Interviewer: The target is the Bacterial SCP orthologue domain-containing protein from Actinomycetes, with this sequence: MSTPGSTPRRVGPRDLPAALSTVAEWLAEDYSGSDPDRSLVAAGVRSSLRALAAEAPGRTVEVRVPPFGVVQCIAQPDDGRSADRGHSRGTPPNVVQTDARTWLRLIVGACSWDEALASGRVEVSGIRAAEIATHLPLAR

The starting minibinder is: MSYKKFFENEEDLIEILDVIRRLIRSGQYRQARQWFYAVYREARESGQTEEFYEKFRYVLKLL

Backbone model:
Amino acid sequence: MSTPGSTPRRVGPRDLPAALSTVAEWLAEDYSGSDPDRSLVAAGVRSSLRALAAEAPGRTVEVRVPPFGVVQCIAQPDDGRSADRGHSRGTPPNVVQTDARTWLRLIVGACSWDEALASGRVEVSGIRAAEIATHLPLAR
Amino acid sequence: MSYKKFFENEEDLIEILDVIRRLIRSGQYRQARQWFYAVYREARESGQTEEFYEKFRYVLKLL
């Protein structure tokens, strides 16, 4: 039970190993059971997205895992001059969107980036979106 | 009571709200609606619809 004067801490990168352990069976290739509680999935998604942003800070790529979370990541060294608005003016932003299970499978290495793209479970837009793959798997 | 909380920290909802706002501002209304209704469904299923409306009612008018 949380109190109004004591906001629960948001999960962060340090929480990722524990969060992944709570959903580990769900991430197995042939898992056939019930989905985990939504709070466990949310913790895994949010901690992993925040870990990615910490490893690769920036605003070049947006990773979306609806409905649980979103992060921006990957530096834009070629555009290091305050060009914060370029992607909204006529080119699509660099976006990666996927579901929670696929995202967490990529995080732990249970699914490769190429497999996820080929199966259509990850959708990418923009020429730099795939740069996040150099940071996968992320679990440590 | 509910063991399936979608969120326990309102900042997590605020991050999602910011995504929806950005989608609306860029004219991506179909995606904004998809996000909005997905969050609504999770909030409803976890018994958190009051918290959802408190944060999201402004964007409802735009969808």
């Amino acid at each position: 039970m949380s109190t109004p004067g004591s906001t629960p801490r948001r999960v962060g990168p340090r929480d990722l190993p524990a969060a992944l352990s709570t959903v580990a069976e769900w991430l197995a290739e042939d898992y056939s059971g019930s989905d985990p509680d939504r709070s466990l999935v949310a913790a895994g998604v949010r901690s992993s997205l925040r870990a990615l942003a910490a490893e690769a800070p920036g605003r070049t790529v947006e990773v979306r895992v609806p409905p649980f979370g979103v992060v921006q990541c990957i530096a834009q060294p070629d555009d290091g001059r305050s060009a914060d608005r370029g992607h909204s003016r006529g080119t699509p932003p660099n976006v990666v969107q996927t579901d929670a299970r696929t995202w967490l499978r990529l995080i732990v290495g249970a699914c490769s980036w190429d497999e996820a793209l080929a199966s259509g479970r990850v959708e990418v837009s923009g020429i730099r979106a795939a740069e996040i793959a150099t940071h996968l798997p992320l679990a440590r | 009571m509910s063991y399936k909380k979608f969120f326990e920290n309102e900042e997590d909802l605020i991050e999602i709200l910011d995504v929806i706002r950005r989608l609306i501002r860029s004219g991506q209304y179909r995606q904004a609606r998809q996000w909005f209704y997905a969050v609504y469904r999770e909030a409803r299923e976890s018994g958190q619809t009051e918290e959802f409306y408190e944060k999201f009612r402004y964007v409802l008018k735009l969808l």

Designer: Every structure and binding outcome here comes from computation, and none from measurement.

Interviewer: The binder's Val19, in helix 1, rests against the target's Val70. What does V19L do?

Designer: It is predicted to improve binding greatly, and this candidate becomes the baseline. Leu19 keeps Val70 and also reaches target Arg64, probably because the longer hydrophobic side chain fills the space better. Elsewhere, binder Ile16 meets target Gly69, while binder Asp12 and Ala38 lose their contacts with target Arg10 and Pro67, respectively.

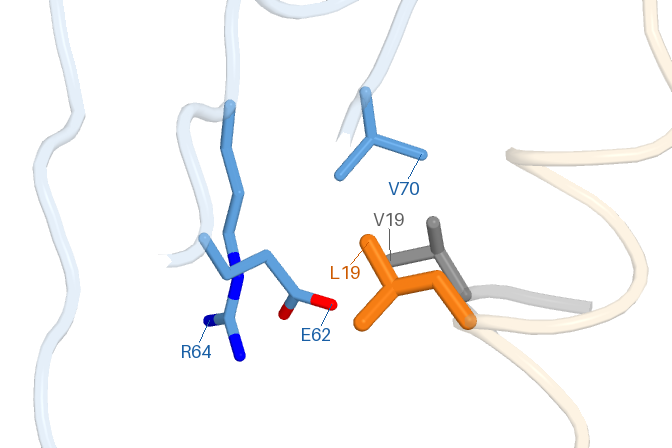
V19L beside target Glu62, Arg64 and Val70, with the old side chain gray, the new one orange and target residues blue. These views use one predicted model apiece and draw its polar contacts as dashes; the text counts only contacts that most of the models share.

Interviewer: What about E15D with E42D? Binder Glu15 forms salt bridges with target Arg10 and Arg50 and touches Val70. Binder Glu42, in helix 2, pairs with target Arg38 and touches Pro67.

Designer: The pair is predicted to impair binding, so the baseline stands. Asp15 keeps only Val70, and Asp42 pairs with target Arg38 and Arg46. The binder shifts, and its Phe6 loses its contacts. Shorter acids may favor a different placement, though neither substitution can be blamed alone.

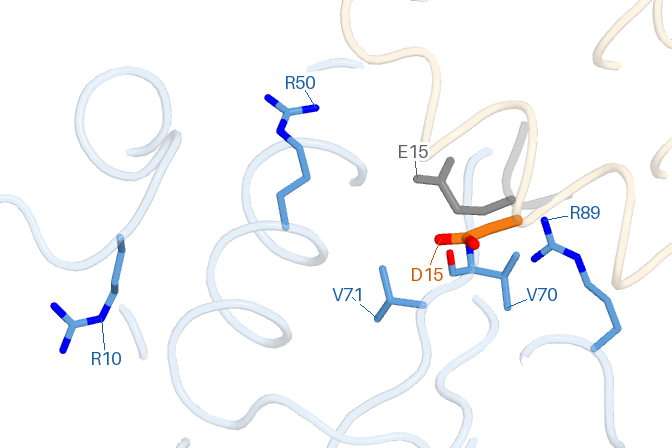
E15D with target Arg10, Arg50 and Val70.

Interviewer: Binder Leu19 lies against target Arg64 and Val70. How does L19D fare?

Designer: Predicted binding is severely impaired, and leucine stays. No reliable bound arrangement emerges, so there are no new contacts to describe. A short, charged side chain probably cannot replace leucine's nonpolar packing, even with an arginine nearby.

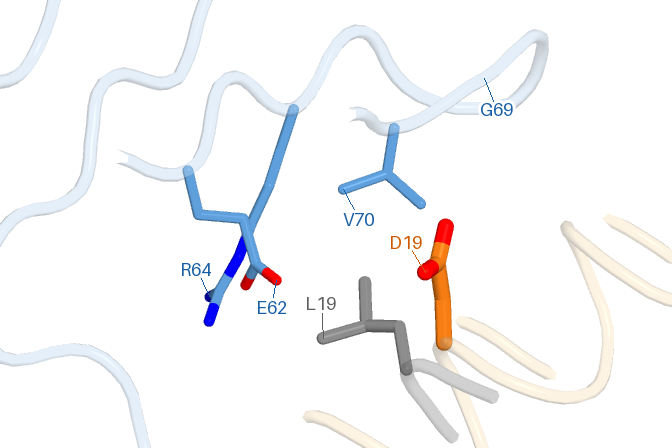
L19D overlaid on the baseline pose, with target Glu62, Arg64 and Val70.

Interviewer: Suppose that same leucine changes through L19Q, together with R22N. Binder Arg22, also in helix 1, forms a salt bridge with target Glu62.

Designer: This is predicted to impair binding sharply, and neither is kept. Gln19 hydrogen-bonds to Glu62 and touches Val70 but loses Arg64, while Asn22 has no lasting target contact. Losing hydrophobic packing and losing a charge pair could both contribute.

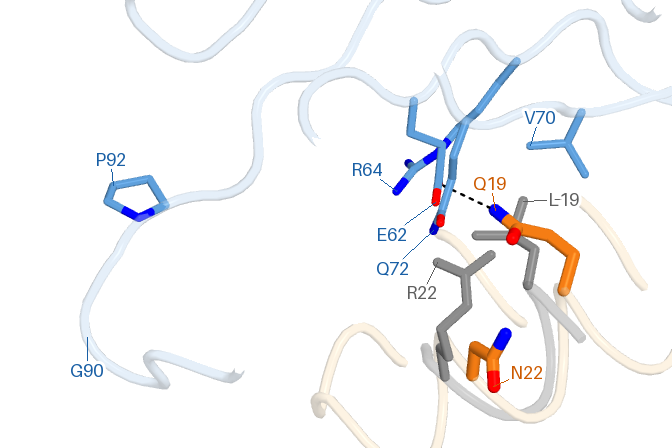
L19Q and R22N with target Glu62, Arg64 and Val70.

Interviewer: In helix 1, binder Ile16 touches target Gly69. What happens with I16Y?

Designer: It is expected to impair binding greatly, so isoleucine remains. Tyr16 hydrogen-bonds to target Arg46 and to the backbone of Pro67, Phe68 and Gly69, lying along that stretch. However, binder Leu19 loses target Arg64. The ring may disturb neighboring packing, and new hydrogen bonds need not repay the cost of taking polar groups out of water.

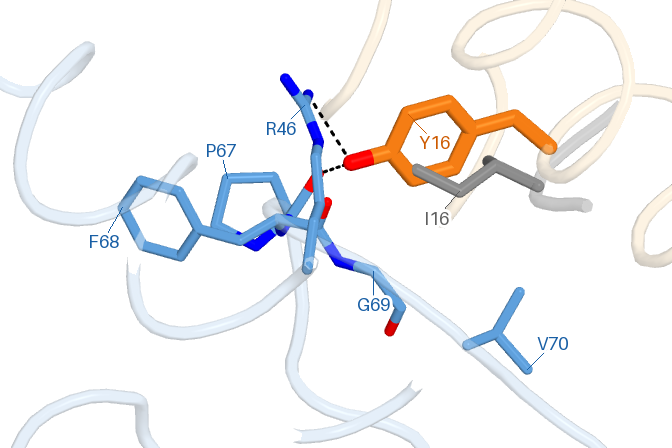
I16Y with target Arg46, Pro67, Phe68 and Gly69.

Interviewer: Binder Asp12, in the same helix, touches target Arg46 and forms a salt bridge with Arg50. And D12Q?

Designer: That candidate is predicted to impair binding heavily and is dropped. Gln12 still touches Arg46, but the salt bridge is gone. This arginine-rich patch probably needs a negative charge that an amide cannot supply.

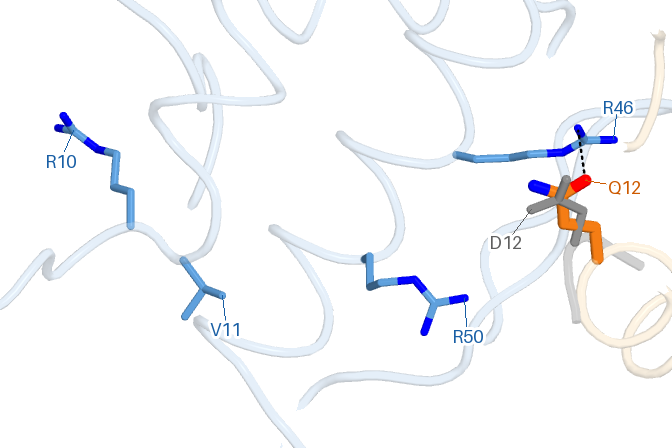
D12Q with target Arg10, Arg46 and Arg50.

Interviewer: In the binder's opening loop, Lys4 touches target Asp37, and Asn9 hydrogen-bonds to the backbone of target Pro8. What of K4T with N9W?

Designer: Together they are predicted to impair binding, and both are set aside. Neither Thr4 nor Trp9 holds a consistent target contact. The loop may be less well anchored, but the two effects cannot be separated.

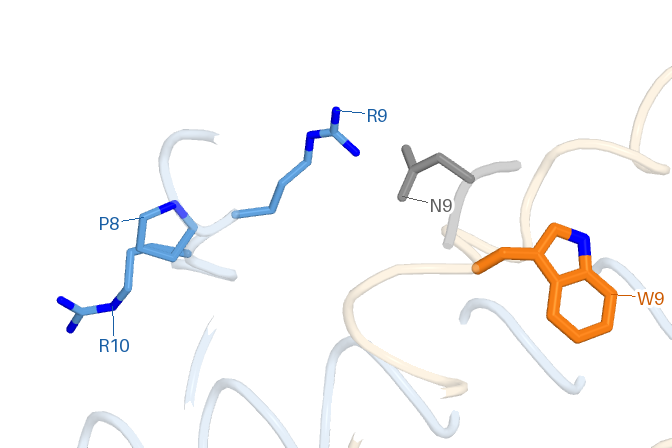
N9W with target Pro8, Arg9 and Arg10.

Interviewer: Glu8, in that binder loop, only grazes target Pro8. How about E8A?

Designer: Predicted binding is essentially unchanged, and the baseline keeps glutamate. Ala8 brushes Pro8 just as lightly, suggesting that this side chain contributes little.

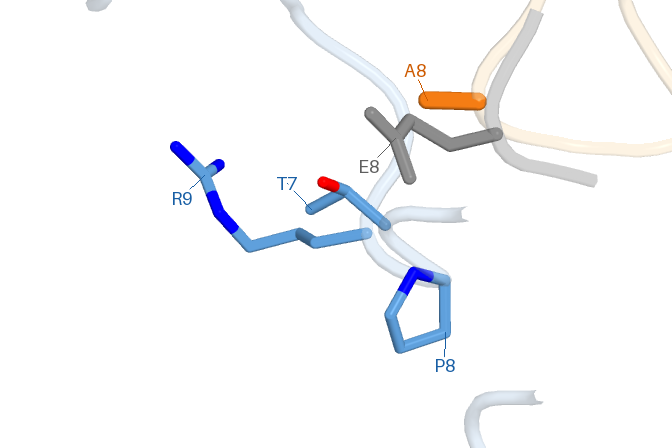
E8A with target Thr7, Pro8 and Arg9.

Interviewer: Binder Glu11, in helix 1, leans on target Arg10. What does E11D bring?

Designer: No appreciable change in modelled binding, so it is not adopted. Asp11 keeps Arg10 and adds a backbone hydrogen bond with target Arg50, while binder Arg22 meets target Gly90. Either acid seems to suit this positive surface.

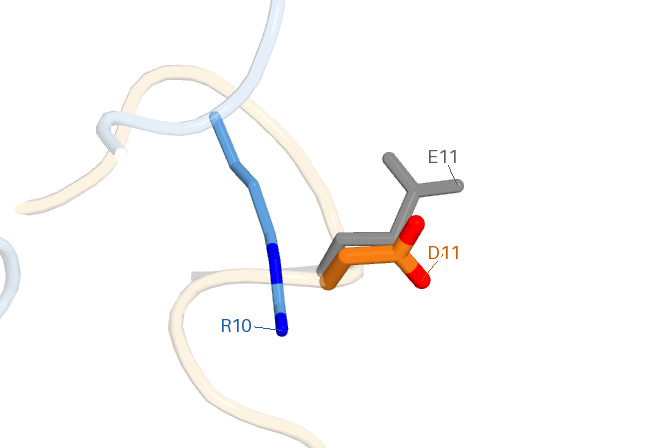
E11D with target Arg10.

Interviewer: Back at binder Ile16, next to target Gly69, what about I16K?

Designer: Lysine is predicted to impair binding strongly and is rejected. It touches target Phe68 and hydrogen-bonds to its backbone, but puts a positive charge near target Arg46. Binder Asp12 also loses target Arg46 and Arg50. Repulsion is a likely cause, and together with the tyrosine result this suggests a preference for a compact, nonpolar residue.

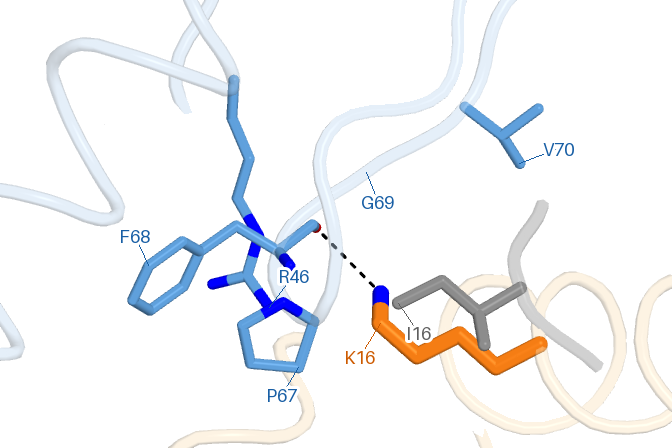
I16K with target Arg46, Phe68 and Gly69.

Interviewer: Binder Leu13, in helix 1, has no stable target contact, and Val39, in helix 2, just brushes target Pro67. How do L13K and V39F do together?

Designer: They greatly impair predicted binding, and the baseline holds. Neither new residue engages the target consistently, yet the binder moves and its Phe6 loses target Arg46, Pro67 and Phe68. Altered packing between the binder's helices might be responsible, through either substitution.

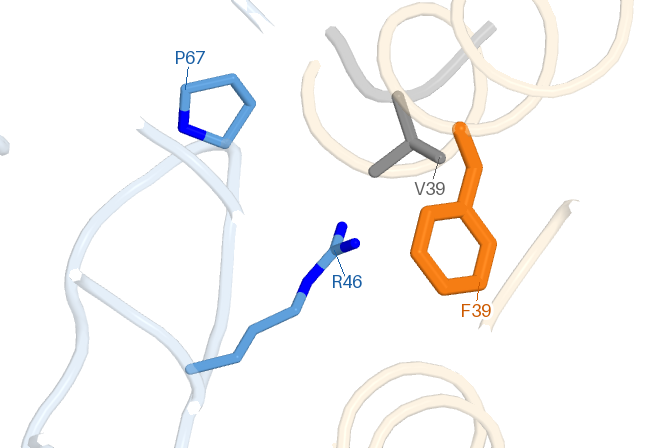
V39F with target Arg46 and Pro67.

Interviewer: D12I replaces the binder aspartate that contacts target Arg46 and Arg50. What follows?

Designer: A large impairment of binding is predicted, so aspartate stays. Ile12 touches Arg46 without the Arg50 salt bridge, and the pose changes, bringing binder Tyr3 against target Arg38 and Ser39. Polar and hydrophobic neutral replacements both fare poorly, which points to the charge.

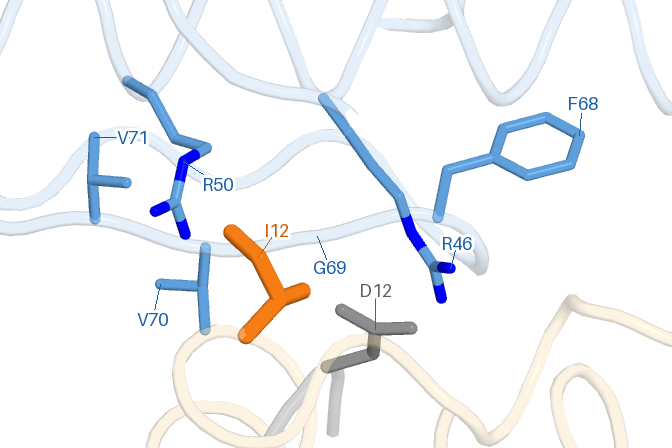
D12I, with the old binder overlaid on the new pose, beside target Arg46 and Arg50.

Interviewer: What about L13I, where the binder's leucine has no regular target partner?

Designer: Binding is predicted to stay about level, and leucine is retained. Ile13 skims target Arg46. Binder Asp12 gains a salt bridge with target Arg10, while binder Ile16 leaves target Gly69. A similar hydrophobic residue probably serves the same structural role.

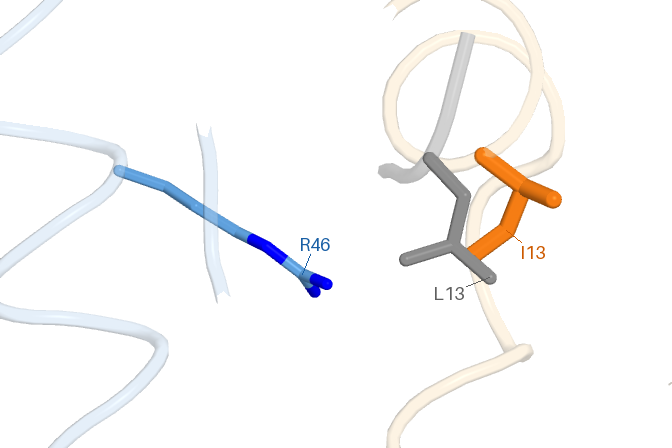
L13I with target Arg46.

Interviewer: Binder Glu15 pairs with target Arg10 and Arg50 and touches Val70. How does E15Y compare?

Designer: It makes little difference to predicted binding and is not carried forward. Tyr15 keeps Val70 but neither salt bridge. Those bridges may be dispensable, or the ring may compensate. Their loss alone is therefore a doubtful explanation for the result of E15D with E42D.

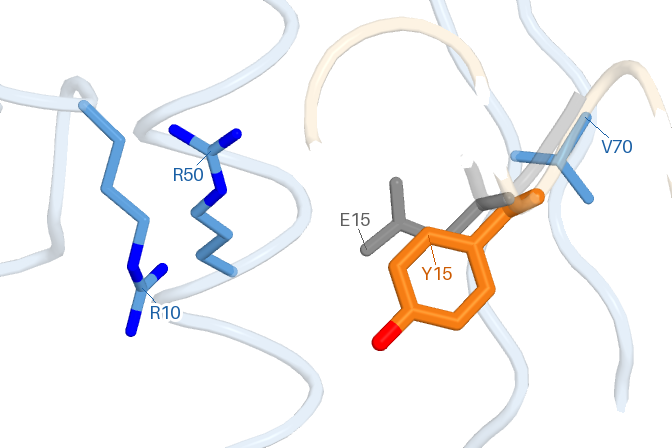
E15Y with target Arg10, Arg50 and Val70.

Interviewer: The binder's loop residue Phe6 sits against target Pro67 and Phe68, with a backbone hydrogen bond to Arg46. Binder Glu42 pairs with target Arg38 and touches Pro67. What do F6W and E42K do?

Designer: This candidate is predicted to impair binding severely and is discarded. Trp6 keeps the old contacts and adds Arg38, whereas Lys42 keeps only Pro67. Reversing the charge beside Arg38 is a plausible cause, though the larger ring is not tested separately.

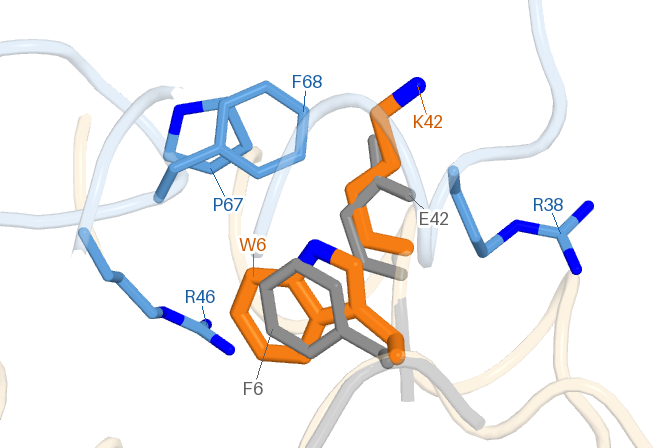
F6W and E42K with target Arg38, Arg46, Pro67 and Phe68.

Interviewer: Binder Asn9 hydrogen-bonds to the backbone of target Pro8. And N9S?

Designer: Expected binding is much the same, and asparagine stays. Ser9 gives up that bond and rests against target Arg9, so the bond itself seems unnecessary.

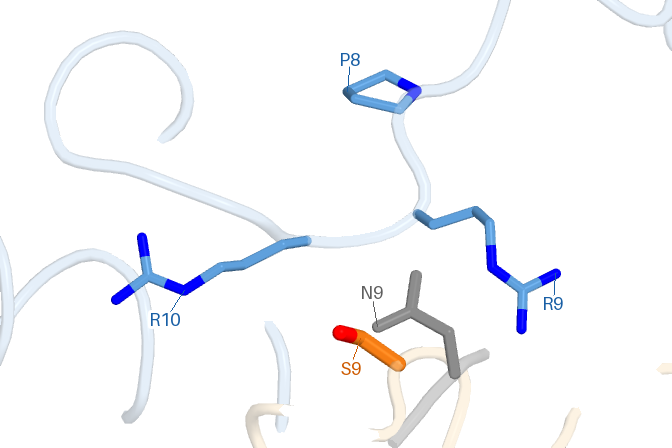
N9S with target Pro8, Arg9 and Arg10.

Interviewer: In the binder's helix 3, Thr49 and Leu60 have no persistent target contacts. What comes of T49L with L60K?

Designer: The pair is predicted to improve binding and joins V19L in the baseline. Neither new residue settles against the target, and binder Ile16 loses target Gly69, so the contacts do not explain the gain. An effect on the binder's own fold is possible, from either or both.

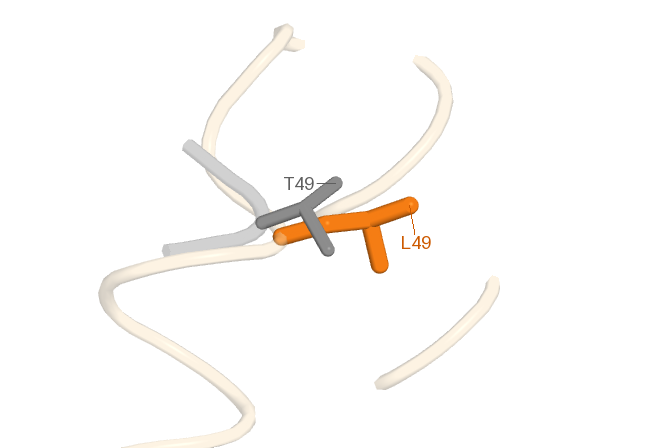
T49L, with no target residue near enough to be drawn.

Interviewer: Binder Asn9 now touches target Arg10 as well as bonding to Pro8, while binder Gln34, in helix 2, has no regular target partner. What about N9D with Q34E?

Designer: They are predicted to impair binding, and neither is adopted. Asp9 forms salt bridges with target Arg10 and Arg50 but loses Pro8, and Glu34 stays unengaged. Binder Tyr3 gains contacts as binder Lys4 leaves target Asp37. The cause is unclear, but extra salt bridges evidently guarantee nothing.

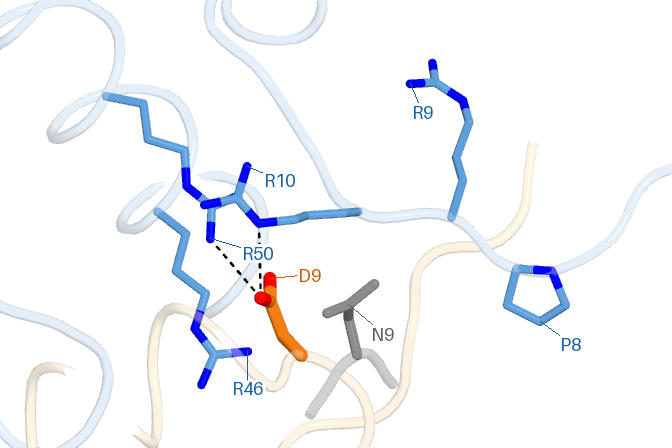
N9D with target Pro8, Arg10 and Arg50.

Interviewer: And N9S with E11Q? Binder Asn9 has those same contacts, and binder Glu11 lies against target Arg10 in a salt bridge.

Designer: Predicted binding holds about steady, leaving the baseline in place. Ser9 only grazes Arg10, Gln11 has no lasting target contact, and binder Lys4 again loses target Asp37. These contacts may be secondary, or new packing by binder Tyr3 and Phe6 may offset them.

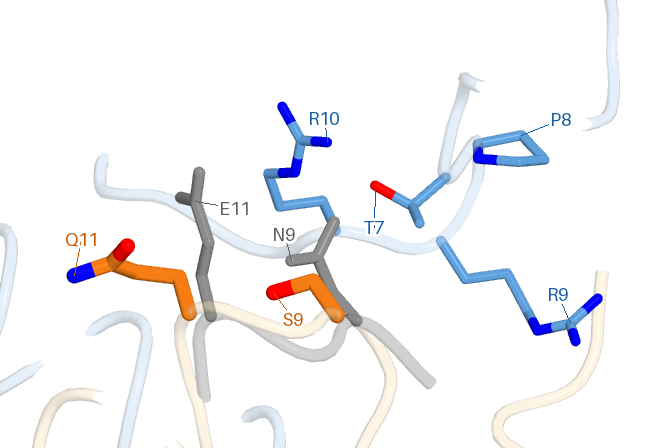
N9S and E11Q with target Pro8, Arg9 and Arg10.

Interviewer: Which candidate is best overall?

Designer: The one carrying V19L, T49L and L60K, which has a confidently modelled interface and is predicted to bind far better than the start: MSYKKFFENEEDLIEILDLIRRLIRSGQYRQARQWFYAVYREARESGQLEEFYEKFRYVKKLL

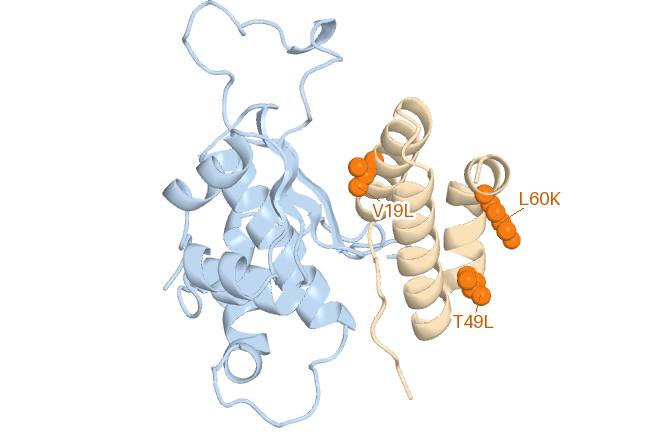
The whole final complex, with the target pale blue, the binder pale orange and side chains that differ from the start as orange spheres.

Interviewer: What does this target want from a binder?

Designer: The predictions favor hydrophobic packing flanked by well-placed charges. The clearest preferences are leucine at binder position 19, against target Arg64 and Val70, an acid at binder position 12, facing target Arg46 and Arg50, and a compact nonpolar residue at binder position 16.

Combined substitutions also suggest keeping binder Arg22 for target Glu62, and binder Glu42 for target Arg38. The binder's aromatic Phe6 and Trp35 cover the area around target Pro67, though neither is varied alone. Binder positions 8, 9, 11 and 15 accept some changes.

The predictions disfavor polar replacements at binder position 19, neutral ones at 12, and a bulky ring or positive charge at 16. They also argue against changes that dislodge binder Phe6, even when new contacts appear elsewhere.